User: Which surface of the target does this antibody Fv cover? The target is the ribonuclease P protein component from Bacillota.

Target sequence: MEAANRLRKNEDFRKVYKEGNSIANKLLILYIKKNAFDYNRAGFTVSKKVGKSVIRSKVKRRMRESYRLNDSKLLQGYDLVFVARQGCNEATFQEIESALLHLIGKKKLLKK

Starting Fv: VH: QITLKESGPTLVKPTQTLTLTCTVSGFSLEDYNVHWIRQPPGKALEWLGVIKLGGRKKYNAAFMSRLTITKDNSKNQVVLTMNNMDPVDTATYYCARNEVLRLALDYWGQGTLVTVSS VL: DIQMTQSPSSLSASVGDRVTITCKASQDIYNILAWYQQKPGKAPKLLIYDASIRETGVPDRFSGSGYGTDFTFTISSLQPEDIATYFCQQGLELPWTFGQGTKLEIK

Co-folded model of the target and the binder:
């Protein structure tokens, strides 16, 4: 994922939480807001309740890779934050990817 | 120590407006959503509405014509206003919070009983 | 709105007994369900979230399970201090909705 396509600053995450709408499923919560760019920016959050540092890093990497593999299918102009729920600590990569795509579909962010 | 405390009148006459204040401590209203929930005597809890950390509000459709939730982050206060009170609105009123990472209410106030009668 | 139906409405059991309470959602809520304990005259206390995860400080005798529409809350060995009303809450969609509650009494 290109550097311009990442949410990195805590302030940018907070803005998505404060201004965005949310939707959830088995593994993830998605917060989303329109941005001022012609491209998407994605951020990934794993709370300490998901597990220890090694587990959280693994889950975060899987969410980020799931997003990267599918971002070409998405409508653009949004800031997105994916939040891992505790079930992610035992989830496979395929389960996390399926959950990510499910939320994207429910928010109608797929290109036609 | 995380606390929420509801305050306001305990007796309201029919048709009057109820105003309740939830005062919070130990956390910032900029970081948490605050919900209002009520419990009529001997009945199930009813969700009234939420004011989100960014100030957006959502109301239960059953109450939305009479319900307003506001907040002042600097005063640590969330205010519930409910118009045109009726005896069926007699209940214990709670404020409670959730964090953006969880879909559950981890801290609740003690509640305040509001009686609506002539 | 998602309706939550809880059973039984009341329950009497002895200290040491295994207690089971069920909650049924009117539609699939995945595992987005919480259980609360409300002791007489007190605020509700979160015990379990995401159907099965105990909140910090909650004793191991409290557990939850389920997925989809059918959920179970269990106290493995009832203690005198567990006298309370227990209720579930779905967190998938606003309005968040609650079960009617189960009043637990000790014989």
């Amino acid at each position: 994922m290109e550097a311009a396509n990442r949410l990195r600053k805590n302030e940018d995450f907070r803005k998505v939480y404060k201004e965005g709408n949310s939707i959830a499923n088995k593994l993830l919560i998605l917060y989303i807001k329109k941005n001022a760019f012609d491209y998407n920016r994605a951020g990934f959050t794993v709370s300490k309740k998901v597990g220890k540092s090694v587990i959280r890093s693994k889950v975060k990497r899987r969410m980020r890779e799931s997003y990267r593999l599918n971002d070409s299918k998405l409508l653009q102009g949004y800031d997105l934050v994916f939040v891992a729920r505790q079930g992610c600590n035992e989830a496979t990569f395929q389960e996390i990817e399926s959950a990510l795509l499910h939320l994207i579909g429910k928010k109608k962010l797929l290109k036609k | 120590q995380i606390t929420l405390k509801e305050s306001g009148p305990t007796l309201v006459k029919p048709t009057q407006t109820l105003t309740l204040t939830c005062t919070v401590s130990g956390f910032s209203l900029e970081d948490y959503n605050v919900h209002w929930i009520r419990q009529p005597p001997g009945k199930a809890l009813e969700w009234l509405g939420v004011i989100k950390l960014g100030g957006r509000k959502k109301y239960n459709a059953a109450f939305m014509s009479r319900l307003t939730i506001t907040k002042d982050n600097s005063k640590n206060q969330v205010v519930l206003t409910m118009n045109n009170m009726d005896p069926v609105d007699t209940a214990t009123y709670y404020c409670a919070r959730n964090e953006v990472l969880r879909l559950a209410l981890d801290y609740w106030g003690q509640g305040t009983l509001v009686t609506v009668s002539s | 709105d998602i309706q939550m139906t809880q059973s039984p409405s009341s329950l009497s059991a002895s200290v040491g007994d295994r207690v089971t309470i069920t909650c049924k959602a009117s539609q699939d809520i995945y595992n987005i369900l919480a259980w609360y304990q409300q002791k007489p005259g007190k605020a509700p206390k979160l015990l379990i979230y995401d159907a099965s995860i105990r909140e910090t400080g909650v004793p191991d005798r409290f557990s939850g399970s389920g997925y989809g529409t059918d959920f179970t809350f269990t106290i493995s060995s009832l203690q005198p201090e567990d006298i309370a009303t227990y209720f579930c809450q779905q967190g998938l969609e606003l309005p968040w909705t609650f079960g009617q509650g189960t009043k637990l009494e000790i014989k």

Model: It covers a patch of helices, strands and loops where basic residues, including target R14, K18, K49 and R85, accompany hydrophobic ones such as target Y17, I29 and V83. Numbering runs sequentially along each chain, not by an antibody scheme. Every structure and binding effect described here is computed, not measured.

User: What does heavy-chain G54->N do?

Model: This CDR-H2 glycine only grazes target K18. The substitution is predicted to destabilize the complex greatly. No reliable pose emerges, so any reason is tentative: the loop may need glycine's flexibility or small size.

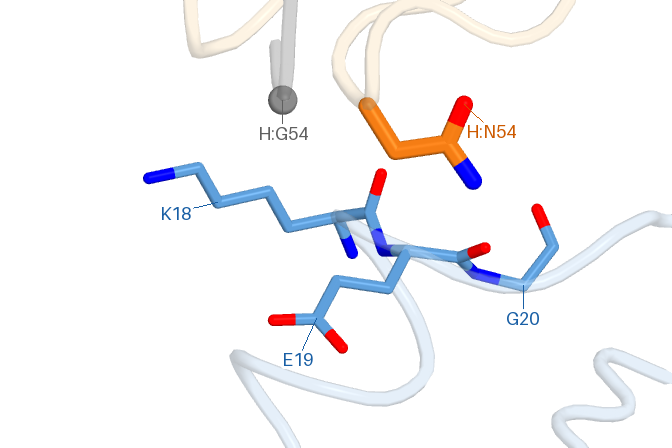
Heavy-chain G54->N, with the old residue gray, the new one orange, and target K18, E19 and G20 blue. Throughout, dashed lines are the polar contacts of just the one model drawn; the discussion ignores those that don't recur across predictions.

User: What about light-chain I32->D with D50->Y?

Model: Light-chain I32 rests against target R85, while light-chain D50 forms a salt bridge with it. The pair is predicted to destabilize the complex severely, leaving no trustworthy pose. Disrupting the arginine's partners is a plausible cause, though neither substitution is isolated.

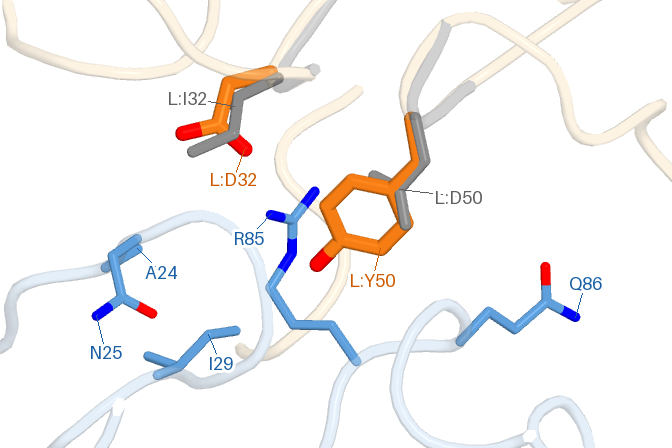
Light-chain I32->D and D50->Y, overlaid on the earlier pose, with target A24, N25, I29, R85 and Q86.

User: And light-chain Y49->T?

Model: This framework tyrosine brushes target K49 and Q86. Threonine is predicted to stabilize the complex greatly, and this design becomes the current lead. The new residue makes no lasting target contact, so the contacts do not explain the gain.

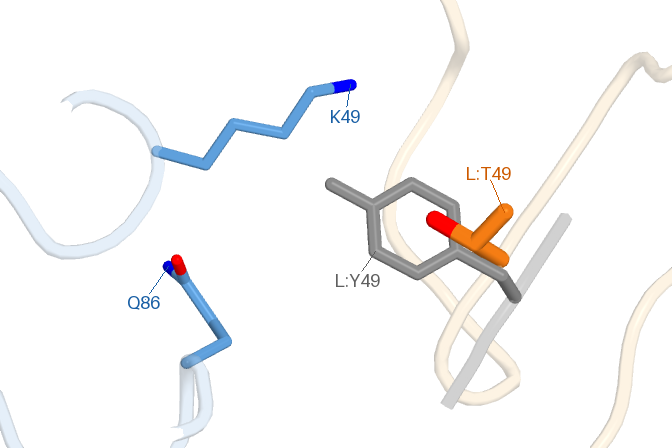
Light-chain Y49->T beside target K49 and Q86.

User: How does heavy-chain E30->D with R102->D fare?

Model: In the current lead, heavy-chain E30 hydrogen-bonds through its backbone to target R14, and heavy-chain R102 in CDR-H3 sits near the likewise positive target K49. The pair is predicted to stabilize the complex, and both substitutions carry forward. Heavy-chain D30 keeps the backbone bond, while D102 forms a salt bridge with target K49. Turning repulsion into attraction probably helps, although this trial cannot separate the two changes.

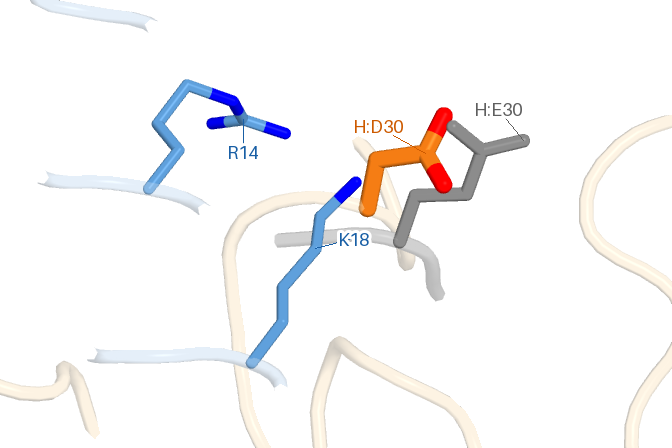
Heavy-chain E30->D beside target R14 and K18.

User: What happens with light-chain T49->A and D50->E?

Model: Light-chain T49 now skims target K49, and light-chain D50 pairs with target R85. Together the substitutions are predicted to destabilize the complex. Alanine still skims the lysine, glutamate keeps the salt bridge and reaches target Q86, and light-chain I53 gains contact with target K49. These contacts offer no clear reason for the loss.

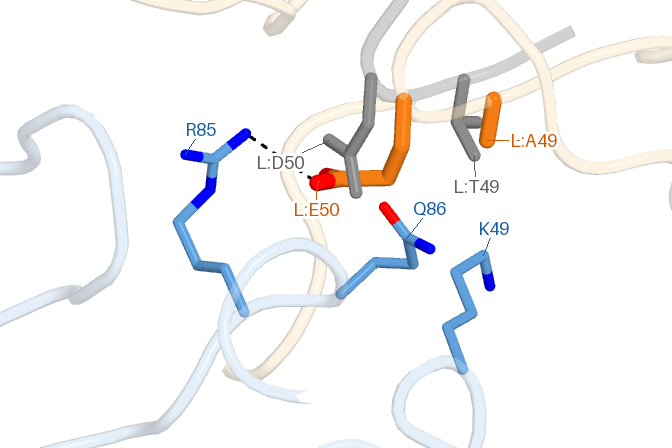
Light-chain T49->A and D50->E with target K49, R85 and Q86.

User: And heavy-chain R56->Y?

Model: This CDR-H2 arginine hydrogen-bonds to the backbone of target E19. The substitution is predicted to destabilize the complex sharply. Tyrosine finds no steady partner in this setting, so the lost bond apparently goes uncompensated.

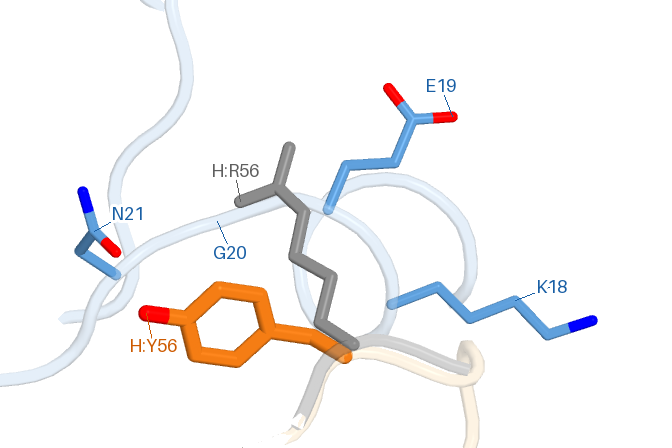
Heavy-chain R56->Y with target K18, E19, G20 and N21.

User: What does light-chain L92->A do?

Model: This CDR-L3 leucine has only marginal contact with target A24. Shortening it is predicted to destabilize the complex. Alanine has no persistent target contact, suggesting that leucine's bulk helps fill the interface or support its loop.

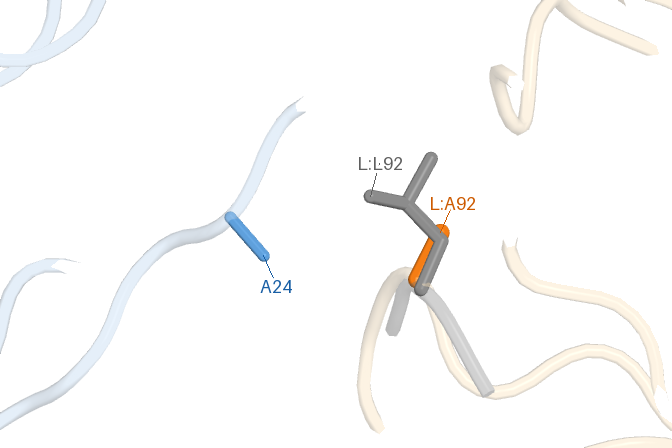
Light-chain L92->A beside target A24.

User: How about heavy-chain L53->M with R56->Y?

Model: Heavy-chain L53 lies against target Y17 and K18, and heavy-chain R56 bonds to the target E19 backbone. This combination is predicted to destabilize the complex greatly. Methionine keeps leucine's partners, while tyrosine merely brushes target N21. Since the tyrosine alone already carries a large penalty, methionine's share is unclear.

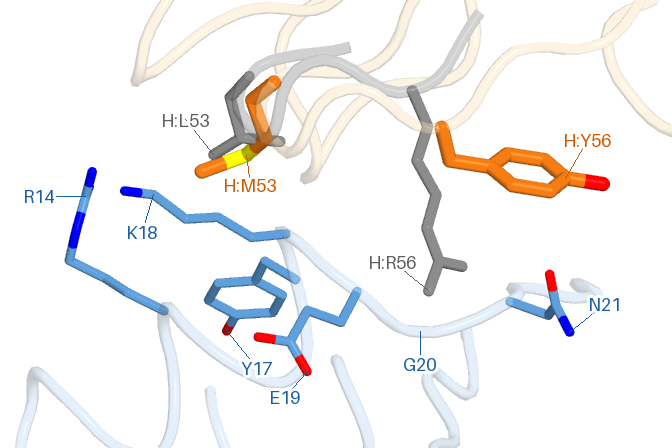
Heavy-chain L53->M and R56->Y with target R14 and Y17 through N21.

User: And heavy-chain V100->L with light-chain E55->Y?

Model: The valine contacts target Y17 and makes a backbone hydrogen bond to target Y31, while the glutamate forms a salt bridge with target K49. Replacing both is predicted to destabilize the complex severely. There is no dependable pose to inspect. Crowding by leucine, loss of the charge pair, or both could be responsible.

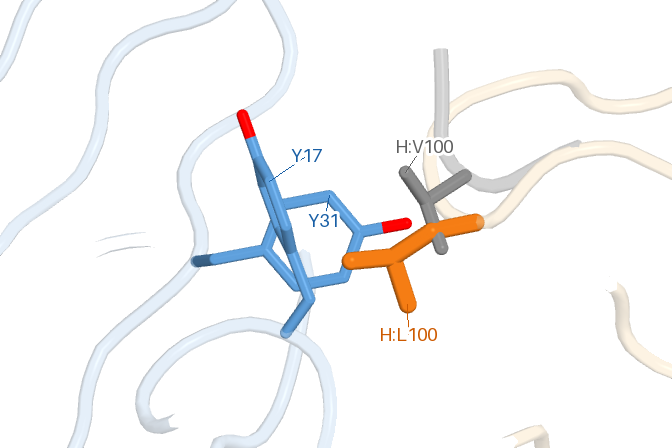
Heavy-chain V100->L, overlaid on the earlier pose, with target Y17 and Y31.

User: What comes of heavy-chain D30->T with L53->M?

Model: The aspartate's backbone bonds to target R14, and the leucine leans on target Y17 and K18. The pair is predicted to destabilize the complex greatly. Those contacts all persist and so do not explain it. Losing a negative charge near arginine might matter, as might methionine's greater flexibility.

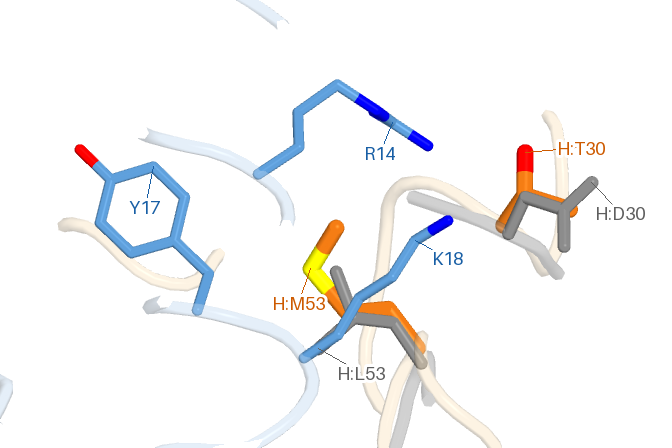
Heavy-chain D30->T and L53->M with target R14, Y17 and K18.

User: What about heavy-chain R56->G with L101->I?

Model: The arginine bonds to the target E19 backbone, and the CDR-H3 leucine nestles against target T45, S47 and V83. These substitutions are predicted to destabilize the complex. Glycine loses the bond, and isoleucine retains only target S47 and V83. Either loss could contribute.

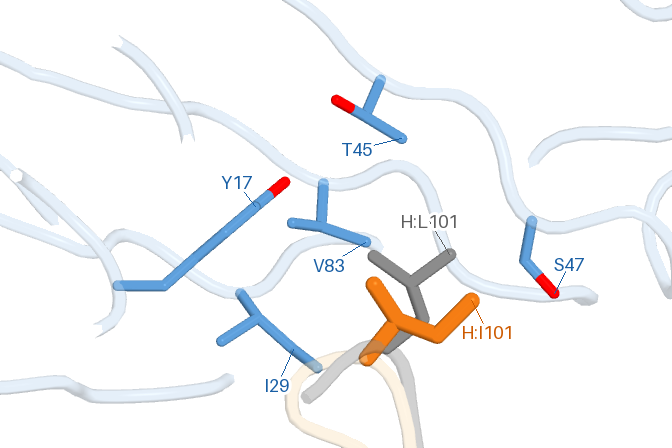
Heavy-chain L101->I with target Y17, I29, T45, S47 and V83.

User: And heavy-chain K52->T with R56->Y?

Model: Heavy-chain K52 has no consistent target contact, while R56 has its bond to the target E19 backbone. The pair is predicted to stabilize the complex, and both join the current lead. Threonine hydrogen-bonds to the target K18 backbone, tyrosine settles against target K18 and E19, and heavy-chain K58 gains a hydrogen bond to target N21.

The same tyrosine is costly when heavy-chain K52 remains, so its effect depends on that position. Perhaps removing a long, positive side chain lets the loop fit better against target K18. Threonine alone is untested.

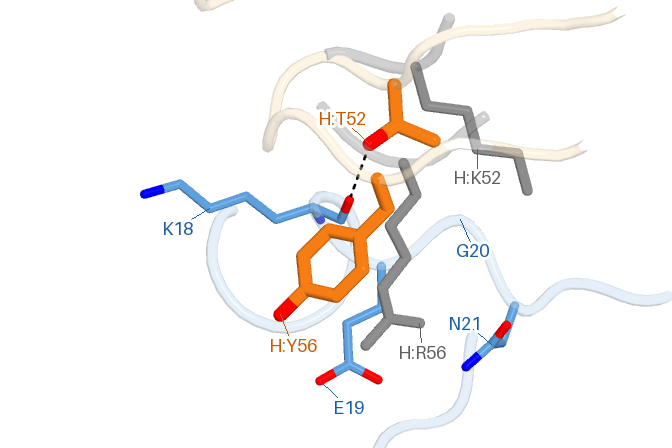
Heavy-chain K52->T and R56->Y with target K18, E19, G20 and N21.

User: What does heavy-chain D30->E do?

Model: The aspartate's backbone bonds to target R14. Restoring glutamate is predicted to leave stability about unchanged, and the current lead stays. The bond survives, as suits a backbone interaction, though heavy-chain K58 loses target N21 and light-chain I32 loses target A24. This suggests that heavy-chain R102->D supplies most of the gain in the earlier paired trial.

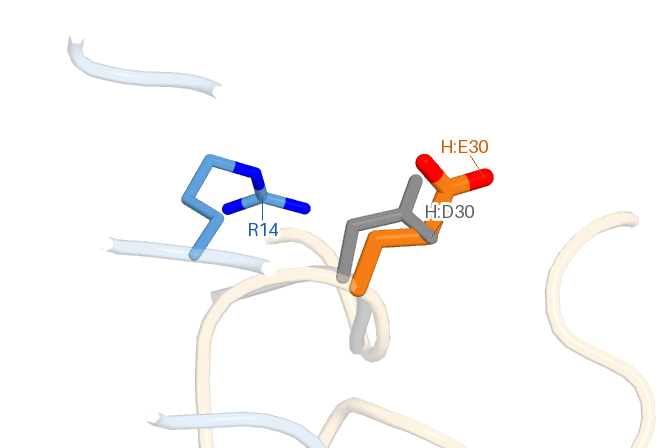
Heavy-chain D30->E beside target R14.

User: How does heavy-chain G54->E fare?

Model: The glycine still only grazes target K18. Glutamate is predicted to destabilize the complex greatly, with no reliable pose. Even a charge complementary to lysine seems unable to make up for losing glycine.

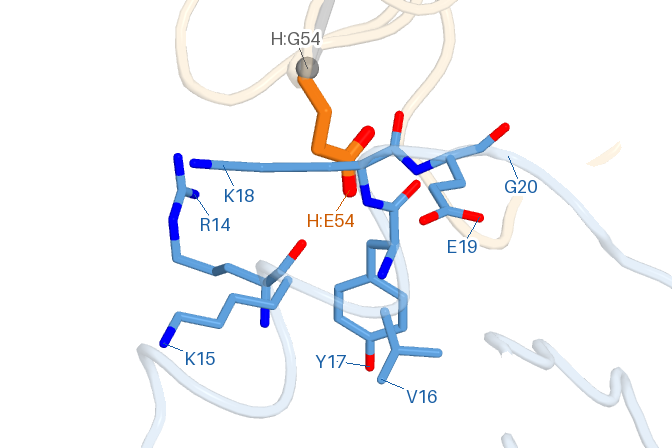
Heavy-chain G54->E, overlaid on the earlier pose, with target R14 through G20.

User: And heavy-chain D30->E with light-chain T49->Y?

Model: The aspartate has its backbone bond to target R14, and the threonine now hydrogen-bonds to target K49. The pair is predicted neither to stabilize nor to destabilize the complex appreciably, so it is not kept. The backbone bond remains, tyrosine lies against target K49, and heavy-chain L101 gains target S47. Meanwhile, light-chain E55 loses its salt bridge to target K49, and light-chain I32 loses target A24. These changes may cancel, and threonine's earlier advantage appears to depend on its surroundings.

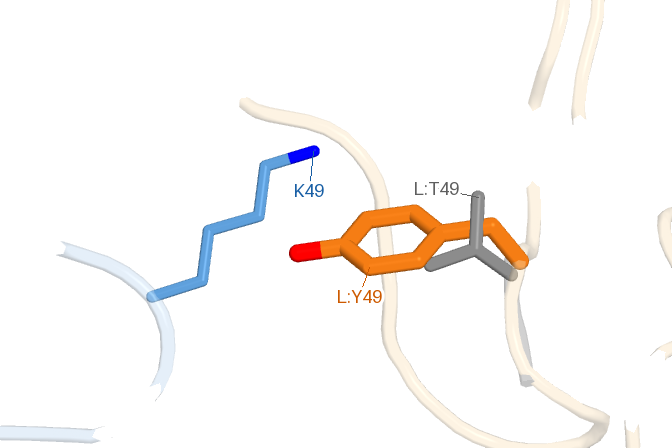
Light-chain T49->Y beside target K49.

User: What about heavy-chain G54->R?

Model: The starting point is again glycine's faint contact with target K18. Arginine is predicted to destabilize the complex severely, and no credible pose results. With neutral, acidic and basic replacements all costly, space or backbone shape is a likelier constraint than charge.

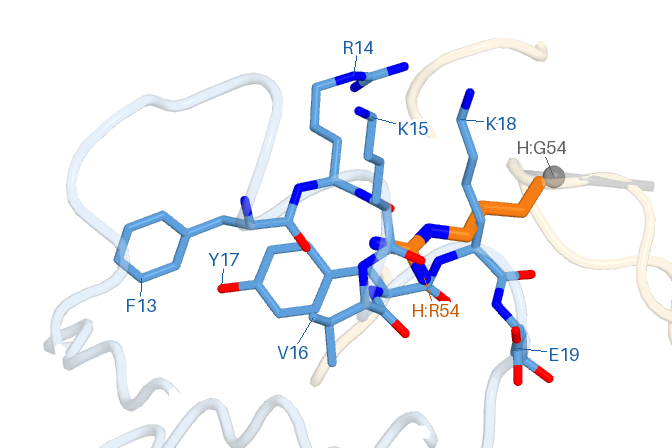
Heavy-chain G54->R, overlaid on the earlier pose, with target F13 through E19.

User: Which design is best overall?

Model: It carries heavy-chain E30->D, K52->T, R56->Y and R102->D, plus light-chain Y49->T. Together they are predicted to stabilize the complex greatly relative to the start, with a confidently modelled interface.

Final Fv: VH: QITLKESGPTLVKPTQTLTLTCTVSGFSLDDYNVHWIRQPPGKALEWLGVITLGGYKKYNAAFMSRLTITKDNSKNQVVLTMNNMDPVDTATYYCARNEVLDLALDYWGQGTLVTVSS VL: DIQMTQSPSSLSASVGDRVTITCKASQDIYNILAWYQQKPGKAPKLLITDASIRETGVPDRFSGSGYGTDFTFTISSLQPEDIATYFCQQGLELPWTFGQGTKLEIK

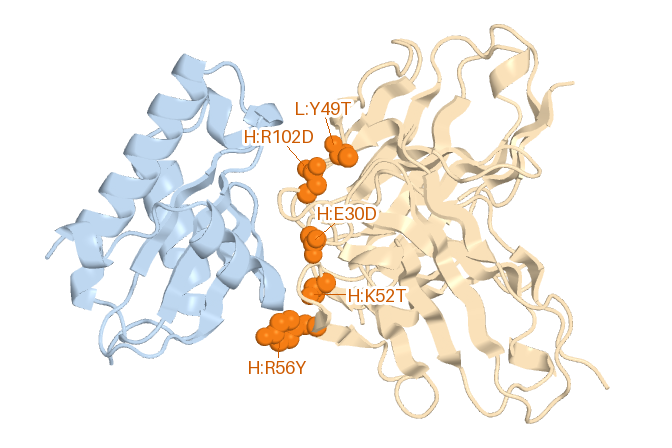
The whole final complex, with the target pale blue, the binder pale orange, and side chains that differ from the start as orange spheres.

User: What does this target want from a binder?

Model: The predictions favor acidic side chains facing its positive charges: heavy-chain D31 at target R14, heavy-chain D102 and light-chain E55 at target K49, and light-chain D50 at target R85. They also favor keeping the aliphatic contacts, with heavy-chain L53 and V100 against target Y17, heavy-chain L101 against target T45 and V83, and light-chain I32 against target A24 and R85, although none of these is varied alone. Along target K18 and E19, they favor a small hydrogen-bonding residue paired with an aromatic one, heavy-chain T52 and Y56.

They argue against replacing heavy-chain G54, introducing heavy-chain Y56 while K52 remains, trimming light-chain L92 to alanine and, probably, placing a positive charge beside target K49.